# Antibody Fv variants against a DUF7674 protein of Lactococcus lactis

The target was a DUF7674 domain-containing protein from Lactococcus lactis. Its binding site was a largely helical surface, bordered by loops, on which acidic side chains lay among aromatic and aliphatic ones. The binder was an antibody Fv made up of VH and VL domains.

Target sequence: MYYYSQAIKLLIDNFYELKEIYDDDEDYYIDLPYIFYESEFVPFIEKEIKENNINKLSSIFNFIEDLYINGDEKLKNLIGVSVIEALCLGPDFNYNMVHPYIGEVTKKEFDRMLNR

Starting Fv: VH: QVQLVESGGGVVRPGRSLRLSCAASGFTVRFFNMNWVRQAPGKGLEWVAYIRGRSGDKYYRDSVKGRFTISRDDSKNTLYLQMNSLRTEDTAVYYCARLGSGRLALIFPELFESVWGLGTTVTVSS VL: DIVMTQSPLSLSVTPGEPASISCRSSQSLPEARASLTLDWYLQKPGHSPQLLIYLLSNRASGVPDRFSGSGSGTEYTLKISRVEAEDVGVYYCMQTLQATITFGQGTKLEIK

Predicted starting complex, target first:
């Protein structure tokens, strides 16, 4: 079981690029995991989509699925609000670009957001 | 305490350029989507451009693409709009804005309040 | 781009009476995305715009509960249960679907 209080640590332990960013702005992000995920994780995902980095995208969406399956309710809400919804609202979003990488729980959340 | 102050407006002929500035205080612009919105005399609001928080991805309305460039200087906490090849239809009051909406406003309403400047006037005329 | 069409473009209301402003989108806003992408702004005379309603139905800080927003599909409504003199100004709906941000053309509210 993952808890909301672990949200920032879970992210930066799995993605070292985000650890460097967090360390540069820790005073701002330390109590704002929703903002950190939306403002830093989402652009990171979008960059990997643009570069078509298959291995990184698989790691990203396996992490997302793991948090959906094993996270507490607030952590699931964080992923839904700050990641899934933020990706769908992204100006260049195309569902087909993420569809190969998403797990079943993550797919249900995309389907709900996209009204499919 | 949160404030946006625009400057750089003026009267210019068609085909000329202007650079608008927007100085922010009370928050860090780098972390927010920042917008330029304009209003022609007697007309409604029209979105012009935004720069995405952190990533700096830039988006423009079709009628200004290739002519206008939004940018920011993180060391000065300042947003810019470079306007080239100005046309008479670009005549408007230009607002700098943090639009303040979004799902995070449900969780952190004070961090995501709407903030608008008072505007700076651009007049493009022969 | 999504076109947002407001009606009426002008209305005159007796103080204490209700008012209703409609906003129609040129394409359906999916219900979940509508709650994430539709806002209402008020521009009082001589002032910059101010956020009134965000995410379809949520009142911004300091906005009285006589303001409410609703809608789905292509039809959205701002209601004022009892209009007061301070409510005069121009009301705009706004959407942010994908890469575009569009405002309705505005509805001017006046007091009779």
């Amino acid at each position: 079981m993952y808890y909301y209080s672990q949200a920032i640590k879970l992210l930066i332990d799995n993605f070292y690029e985000l650890k460097e960013i967090y360390d540069d702005d820790e005073d701002y992000y330390i109590d704002l995991p929703y903002i950190f995920y939306e403002s830093e994780f989402v652009p990171f995902i979008e960059k990997e989509i643009k570069e078509n980095n298959i291995n990184k995208l698989s790691s990203i969406f396996n992490f997302i699925e793991d948090l959906y399956i094993n996270g507490d309710e607030k952590l699931k809400n964080l992923i839904g609000v700050s990641v899934i919804e933020a990706l769908c609202l992204g100006p260049d979003f195309n569902y087909n670009m993420v569809h190969p990488y998403i797990g079943e729980v993550t797919k249900k959340e995309f389907d709900r957001m996209l009204n499919r | 305490q949160v404030q946006l102050v625009e400057s750089g407006g003026g009267v210019v002929r068609p085909g000329r350029s202007l650079r608008l500035s927007c100085a922010a205080s009370g928050f860090t612009v780098r972390f927010f989507n920042m917008n330029w919105v304009r209003q022609a005399p007697g007309k409604g609001l029209e979105w012009v451009a935004y720069i995405r928080g952190r990533s700096g991805d830039k988006y423009y309305r079709d009628s200004v693409k290739g002519r206008f460039t939004i940018s920011r200087d993180d060391s000065k906490n300042t947003l810019y709009l470079q306007m080239n090849s100005l046309r008479t239809e670009d005549t408007a009051v230009y607002y700098c804005a943090r639009l303040g909406s979004g799902r995070l406003a449900l969780i952190f309403p004070e961090l995501f309040e709407s903030v608008w400047g008072l505007g700076t006037t651009v007049t493009v005329s022969s | 781009d999504i076109v947002m069409t407001q009606s009426p473009l002008s209305l005159s209301v007796t103080p204490g009476e209700p008012a209703s402003i409609s906003c129609r989108s040129s394409q359906s806003l999916p219900e979940a995305r509508a709650s994430l992408t539709l806002d209402w702004y008020l521009q009082k005379p001589g002032h910059s715009p101010q956020l009134l309603i965000y995410l379809l139905s949520n009142r911004a800080s300091g906005v009285p509960d006589r303001f409410s927003g609703s809608g789905s599909g292509t039809e959205y409504t701002l209601k004022i249960s009892r209009v007061e003199a301070e409510d005069v100004g121009v009301y705009y709906c706004m959407q942010t679907l994908q890469a575009t941000i569009t405002f309705g053309q505005g509805t001017k509210l006046e007091i009779k």

Residues were numbered sequentially along each chain, not by an antibody scheme. None of the designs was made or assayed, and all structures and outcomes were computed. Each design was built from and compared with the best so far, termed the parent.

In the starting model, VH CDR-H1 and CDR-H2 presented arginines to target D25, E40 and E46. CDR-H3 covered target L32, Y34 and I35 and reached across to E38 and E85, while VL lay against target L89, P91 and M113.

## VH F108Y

VH F108, in CDR-H3, rested on target L32, Y34 and I35. Its mutation to tyrosine was predicted to improve binding greatly, and this design became the parent. Y108 kept all three contacts and added a hydrogen bond to the backbone of target Y34. The hydroxyl may have anchored a ring that already fitted this hydrophobic patch, at least in this parent.

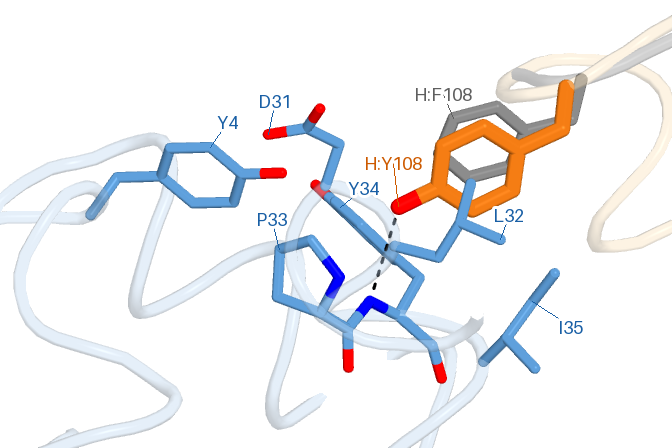
VH F108Y beside target L32, Y34 and I35, with the old side chain in gray, the new one in orange and target residues in blue. The close-ups each come from a single predicted structure, whose polar contacts are dashed; the text follows the consensus of the predictions, so the two can differ.

## VH F31Y/F32H

In CDR-H1, VH F31 lay against target D25, Y28 and Y29, whereas VH F32 only grazed Y28. According to the prediction, F31Y/F32H probably left the Fv binding about as tightly as before, and the parent was retained. Y31 formed a hydrogen bond to target D25 but lost Y29, and H32 had no stable partner. Gains and losses may have cancelled, although the two mutations could not be judged separately.

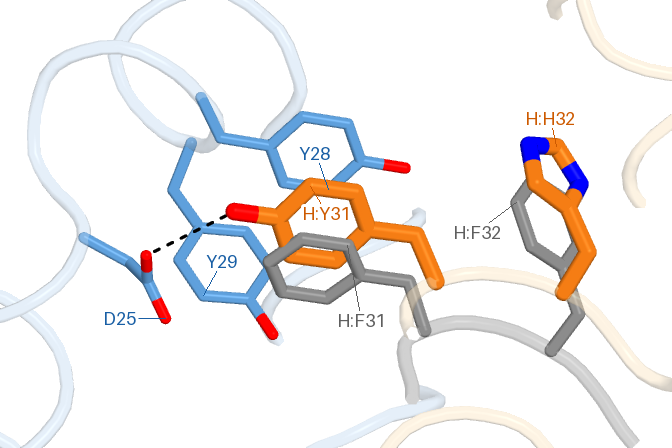
VH F31Y/F32H with target D25, Y28 and Y29.

## VH F31H

The same VH F31, in contact with target D25, Y28 and Y29, was next replaced alone by histidine. For the F31H variant, the predicted strength of binding grew, and it became the parent. H31 hydrogen-bonded to target D25 and stayed against Y28, while VH R54 gained a salt bridge to target D24. A compact polar ring plausibly suited this acidic edge. Since tyrosine had also bonded to D25 without a net gain, the bond alone may not have been the whole explanation.

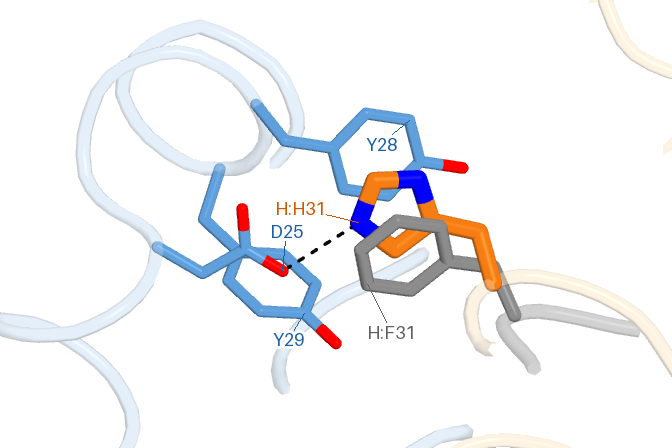
VH F31H with target D25, Y28 and Y29.

## VH F112H / VL R33E

VH F112, in CDR-H3, contacted target I35. VL R33, in CDR-L1, lay against target L89 and formed a salt bridge with E85 in this parent. With F112H/R33E, predicted affinity showed no real departure from the parent, and neither mutation was kept. H112 made no lasting contact, and E33 only brushed L89. The contacts did not explain why these losses cost so little.

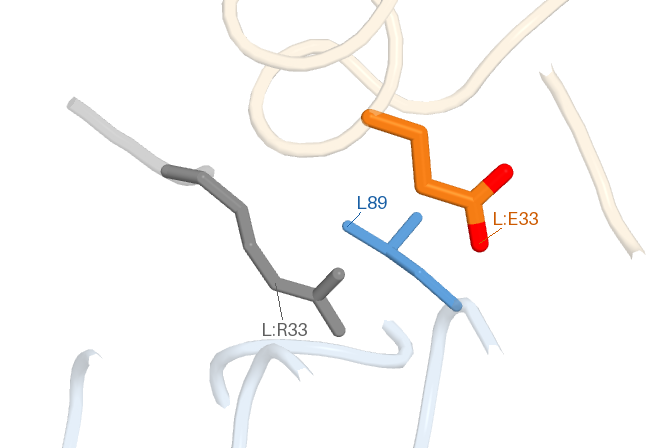
VL R33E near target L89, with the parent superimposed on the new pose.

## VH F112V / VL A99G

This design shortened both VH F112, which touched target I35, and VL A99 in CDR-L3, which touched target P91. In the model, F112V/A99G appeared to improve binding, and both mutations were carried forward. V112 had no steady contact, and G99 merely skimmed target L89, G90 and P91. However, VH L111 moved from target L32 to I35, and VL P30 reached target L114 and N115. Removing bulk may have let the Fv settle differently, but neither mutation could be credited alone.

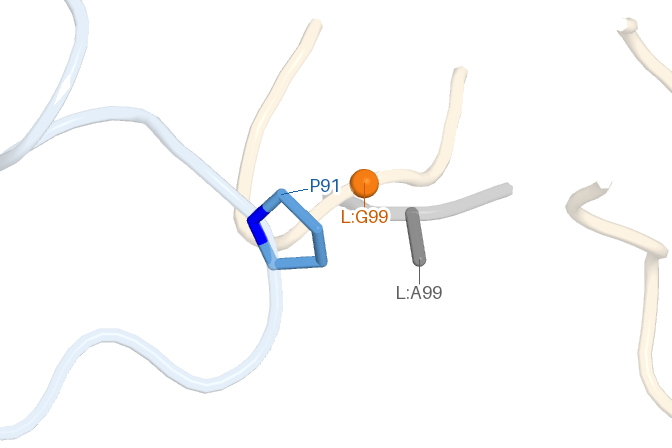
VL A99G beside target P91.

## VL G99E

VL G99, only lightly in touch with the target L89–P91 segment, was changed to glutamate. The result was predicted to be a far worse binder and was discarded. E99 pressed against target P91, while VH Y59 lost its own contact with that proline and VL P30 lost target L114. The glutamate probably crowded the loop, and its charge may have been unwelcome on an acidic target.

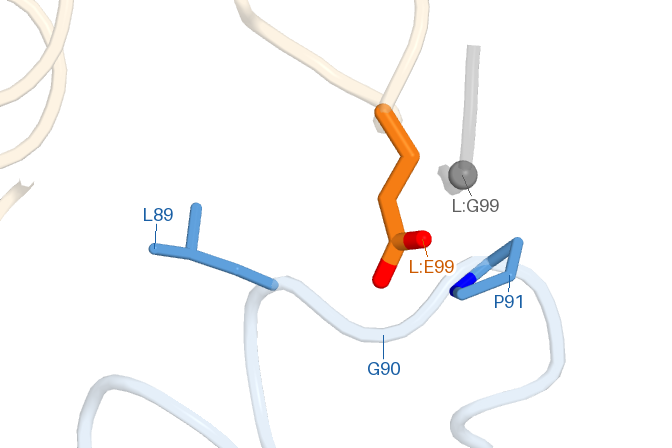
VL G99E with target L89, G90 and P91.

## VL Q98G

The neighbouring VL Q98 also made only glancing contact with target L89, G90 and P91. Q98G was predicted to have essentially no effect on binding, so the parent stood. G98 remained loosely beside L89 and P91, suggesting that the glutamine had contributed little. VL P30 lost target L114 and N115 without evident penalty, which argued against those contacts being essential.

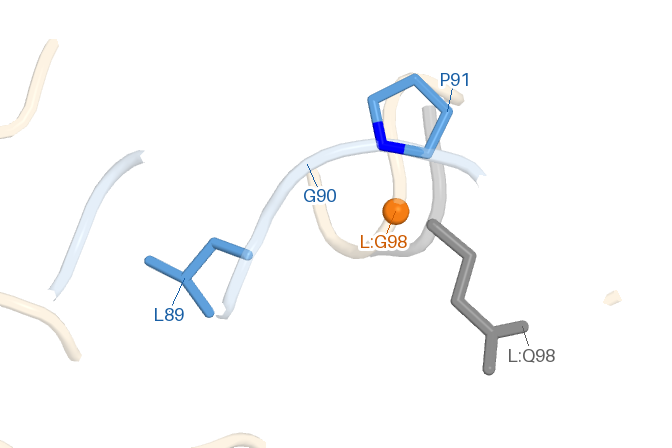
VL Q98G with target L89, G90 and P91.

## VH H31T/R54H/R103Q

Each VH CDR received one mutation. In the parent, H31 bonded to target D25 and lay against Y28, while R54 touched target I21 and formed salt bridges with D24, D25 and E40. R103 paired with target E38 and E85, bonded to the V81 backbone and touched A86 and L89. H31T/R54H/R103Q left the modelled Fv binding far less tightly and was rejected.

T31 kept only Y28, H54 turned to target Y28, Y29 and S39, and Q103 kept V81 and A86. Every salt bridge made by the two arginines had gone. Lost charge complementarity was a likely cause, but it could not be separated from the change at VH 31.

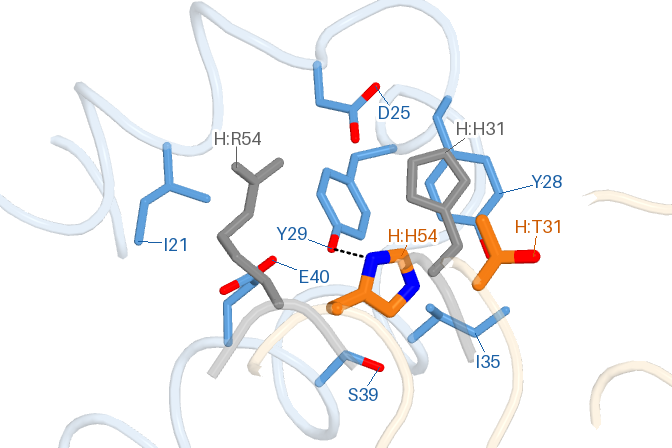
VH H31T/R54H with target I21, D25, Y28, Y29, S39 and E40.

## VL G99L

VL G99, which skirted target L89, G90 and P91, was this time replaced by leucine. For the G99L variant, the computed strength of binding shrank, and glycine was retained. L99 sat against P91, and VL R33 lost its hydrogen bond to the target C88 backbone. Because an uncharged side chain was also unfavourable, bulk seemed to be a problem here, with charge perhaps explaining the larger penalty for glutamate.

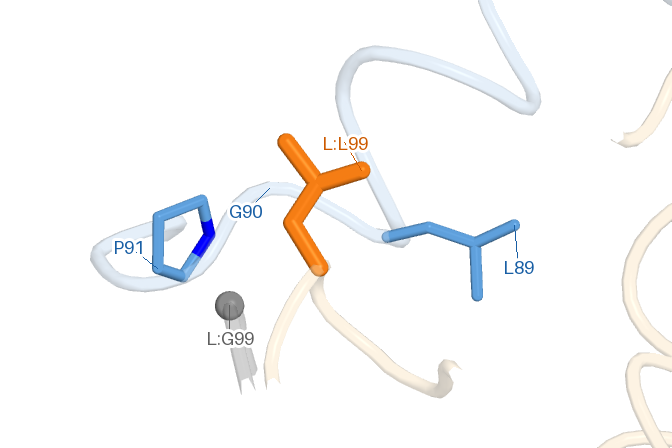
VL G99L with target L89, G90 and P91.

## VH V112F / VL R33L/Q98H

VH V112 had no stable contact, and VL Q98 grazed target L89–P91. VL R33 now bonded to the target C88 backbone and touched M113 and L114. With V112F/R33L/Q98H, predicted affinity improved over the parent, and all three mutations were adopted.

The restored F112 regained target I35, and L33 lay against C88 and L89. H98 contacted L89 and G90, bonded to the C88 backbone, and made a main-chain hydrogen bond with the L89 backbone. Meanwhile, VH R103 lost its E38 salt bridge and V81 hydrogen bond, and VH Y108 lost its bond to Y34. A closer fit around target L89 and I35 may have outweighed these losses, though the gain could be assigned only to the combination.

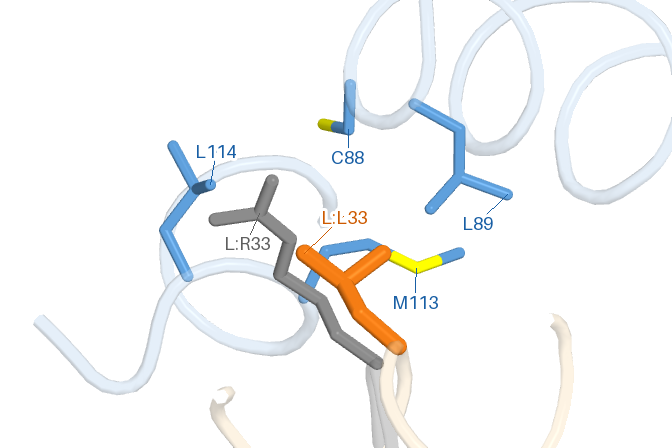
VL R33L with target C88, L89, M113 and L114.

## VL H98G

VL H98, which engaged target C88, L89 and G90, was reduced to glycine. The prediction indicated a probably neutral change, and histidine stayed in the parent. G98 preserved only the main-chain hydrogen bond to L89. The placement of the backbone therefore seemed to matter more than the side chain, consistent with the earlier tolerance of Q98G.

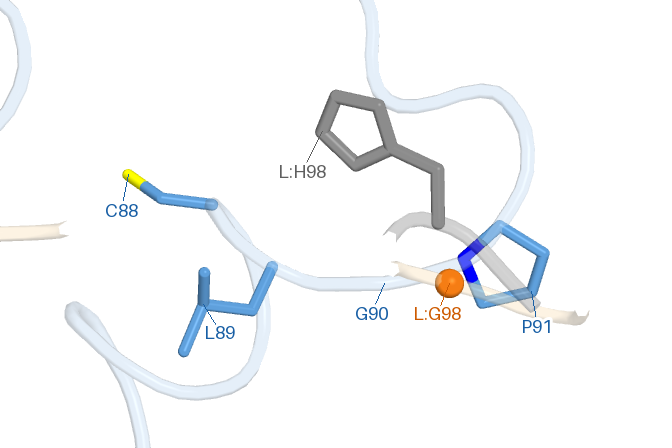
VL H98G with target C88, L89, G90 and P91.

## VL A32L

VL A32, in CDR-L1, rested against target M113. A32L was predicted to leave binding much as it was and was not carried forward. The leucine contacted target R112 instead, apparently exchanging one peripheral contact for another of similar worth.

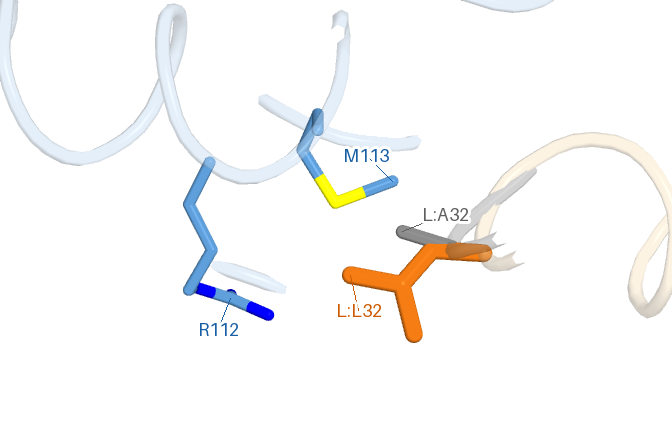
VL A32L with target R112 and M113.

## VH H31I

VH H31, hydrogen-bonded to target D25 and in contact with Y28, was mutated to isoleucine. H31I was expected to leave the Fv binding far less tightly, so histidine was kept. I31 touched only Y28, and VH R54 shifted toward target Y29, losing I21 and its salt bridge with D24. A branched, nonpolar side chain could not bond to D25 and may have unsettled the adjacent charge network. Threonine, also β-branched, had shown the same loss of D25.

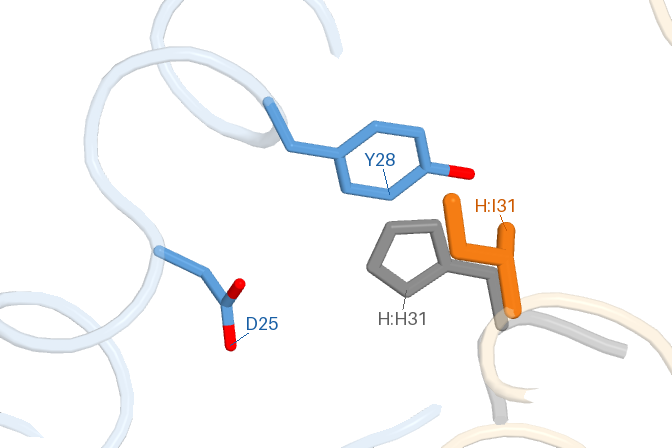
VH H31I with target D25 and Y28.

## VH L111I

VH L111, in CDR-H3, lay against target L32 in this parent. L111I appeared to have no appreciable effect on modelled binding, and leucine was retained. I111 made the same contact, suggesting that either aliphatic shape sufficed.

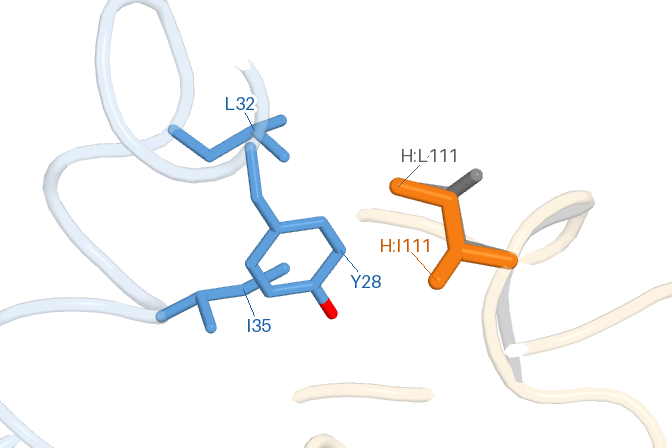
VH L111I with target Y28, L32 and I35.

## VH Y108N

VH Y108, which covered target L32, Y34 and I35, was replaced by asparagine. The mutation was predicted to be roughly neutral, and the parent was unchanged. N108 scarcely reached L32 and I35, VH L104 lost target Y34, and VH L111 moved from target L32 to Y28. The contacts did not readily explain this tolerance. Possibly tyrosine's early advantage had depended on its hydrogen bond to Y34, which this parent no longer made.

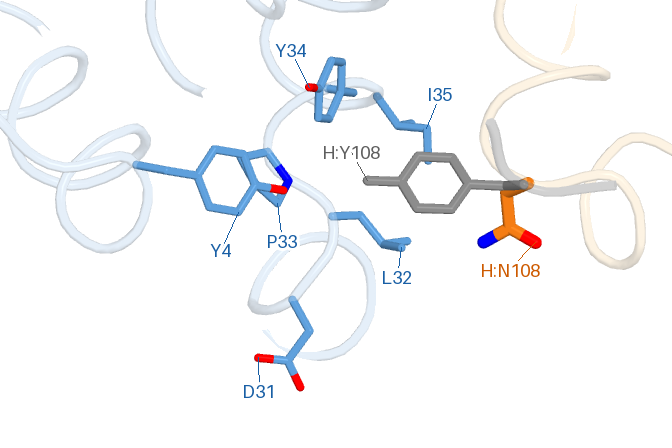
VH Y108N with target L32, Y34 and I35.

## VH F31H/F108Y / VL R33L/Q98H/A99G

The best design overall arose from VH V112F with VL R33L/Q98H. It differed from the start by VH F31H/F108Y and VL R33L/Q98H/A99G, since VH 112 had returned to phenylalanine. It was predicted to bind far better than the starting Fv, and its interface was modelled with confidence.

Final Fv: VH: QVQLVESGGGVVRPGRSLRLSCAASGFTVRHFNMNWVRQAPGKGLEWVAYIRGRSGDKYYRDSVKGRFTISRDDSKNTLYLQMNSLRTEDTAVYYCARLGSGRLALIYPELFESVWGLGTTVTVSS VL: DIVMTQSPLSLSVTPGEPASISCRSSQSLPEALASLTLDWYLQKPGHSPQLLIYLLSNRASGVPDRFSGSGSGTEYTLKISRVEAEDVGVYYCMQTLHGTITFGQGTKLEIK

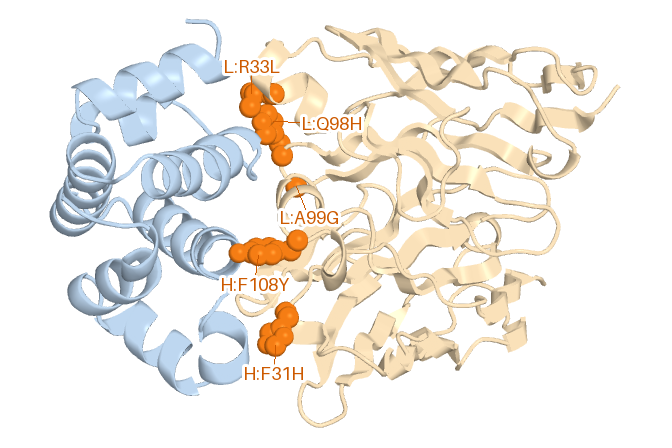
The final complex, with the target in pale blue, the Fv in pale orange and side chains differing from the start as orange spheres.

The predictions favoured a binder that met the target's acidic residues with positive charge and hydrogen bonds. The clearest preference was for a compact polar ring, histidine, at VH 31 beside target D25 and Y28. Arginines at VH 54 and 103, facing target D24, D25, E40 and E85, also seemed favoured, although they were only replaced together with VH H31.

Hydrophobic CDR-H3 residues covered target L32, Y34 and I35. Tyrosine was strongly preferred to phenylalanine at VH 108, though asparagine was tolerated in a later parent. Along target C88–P91, the favoured arrangement combined leucine at VL 33, a main-chain hydrogen bond from VL 98 and glycine at VL 99. VH 111, VL 32 and the VL 98 side chain accepted the alternatives tried. The changes to avoid, on these predictions, were a branched nonpolar residue at VH 31, combined loss of the polar and charged contacts at VH 31, 54 and 103, and a bulky or, above all, acidic side chain at VL 99.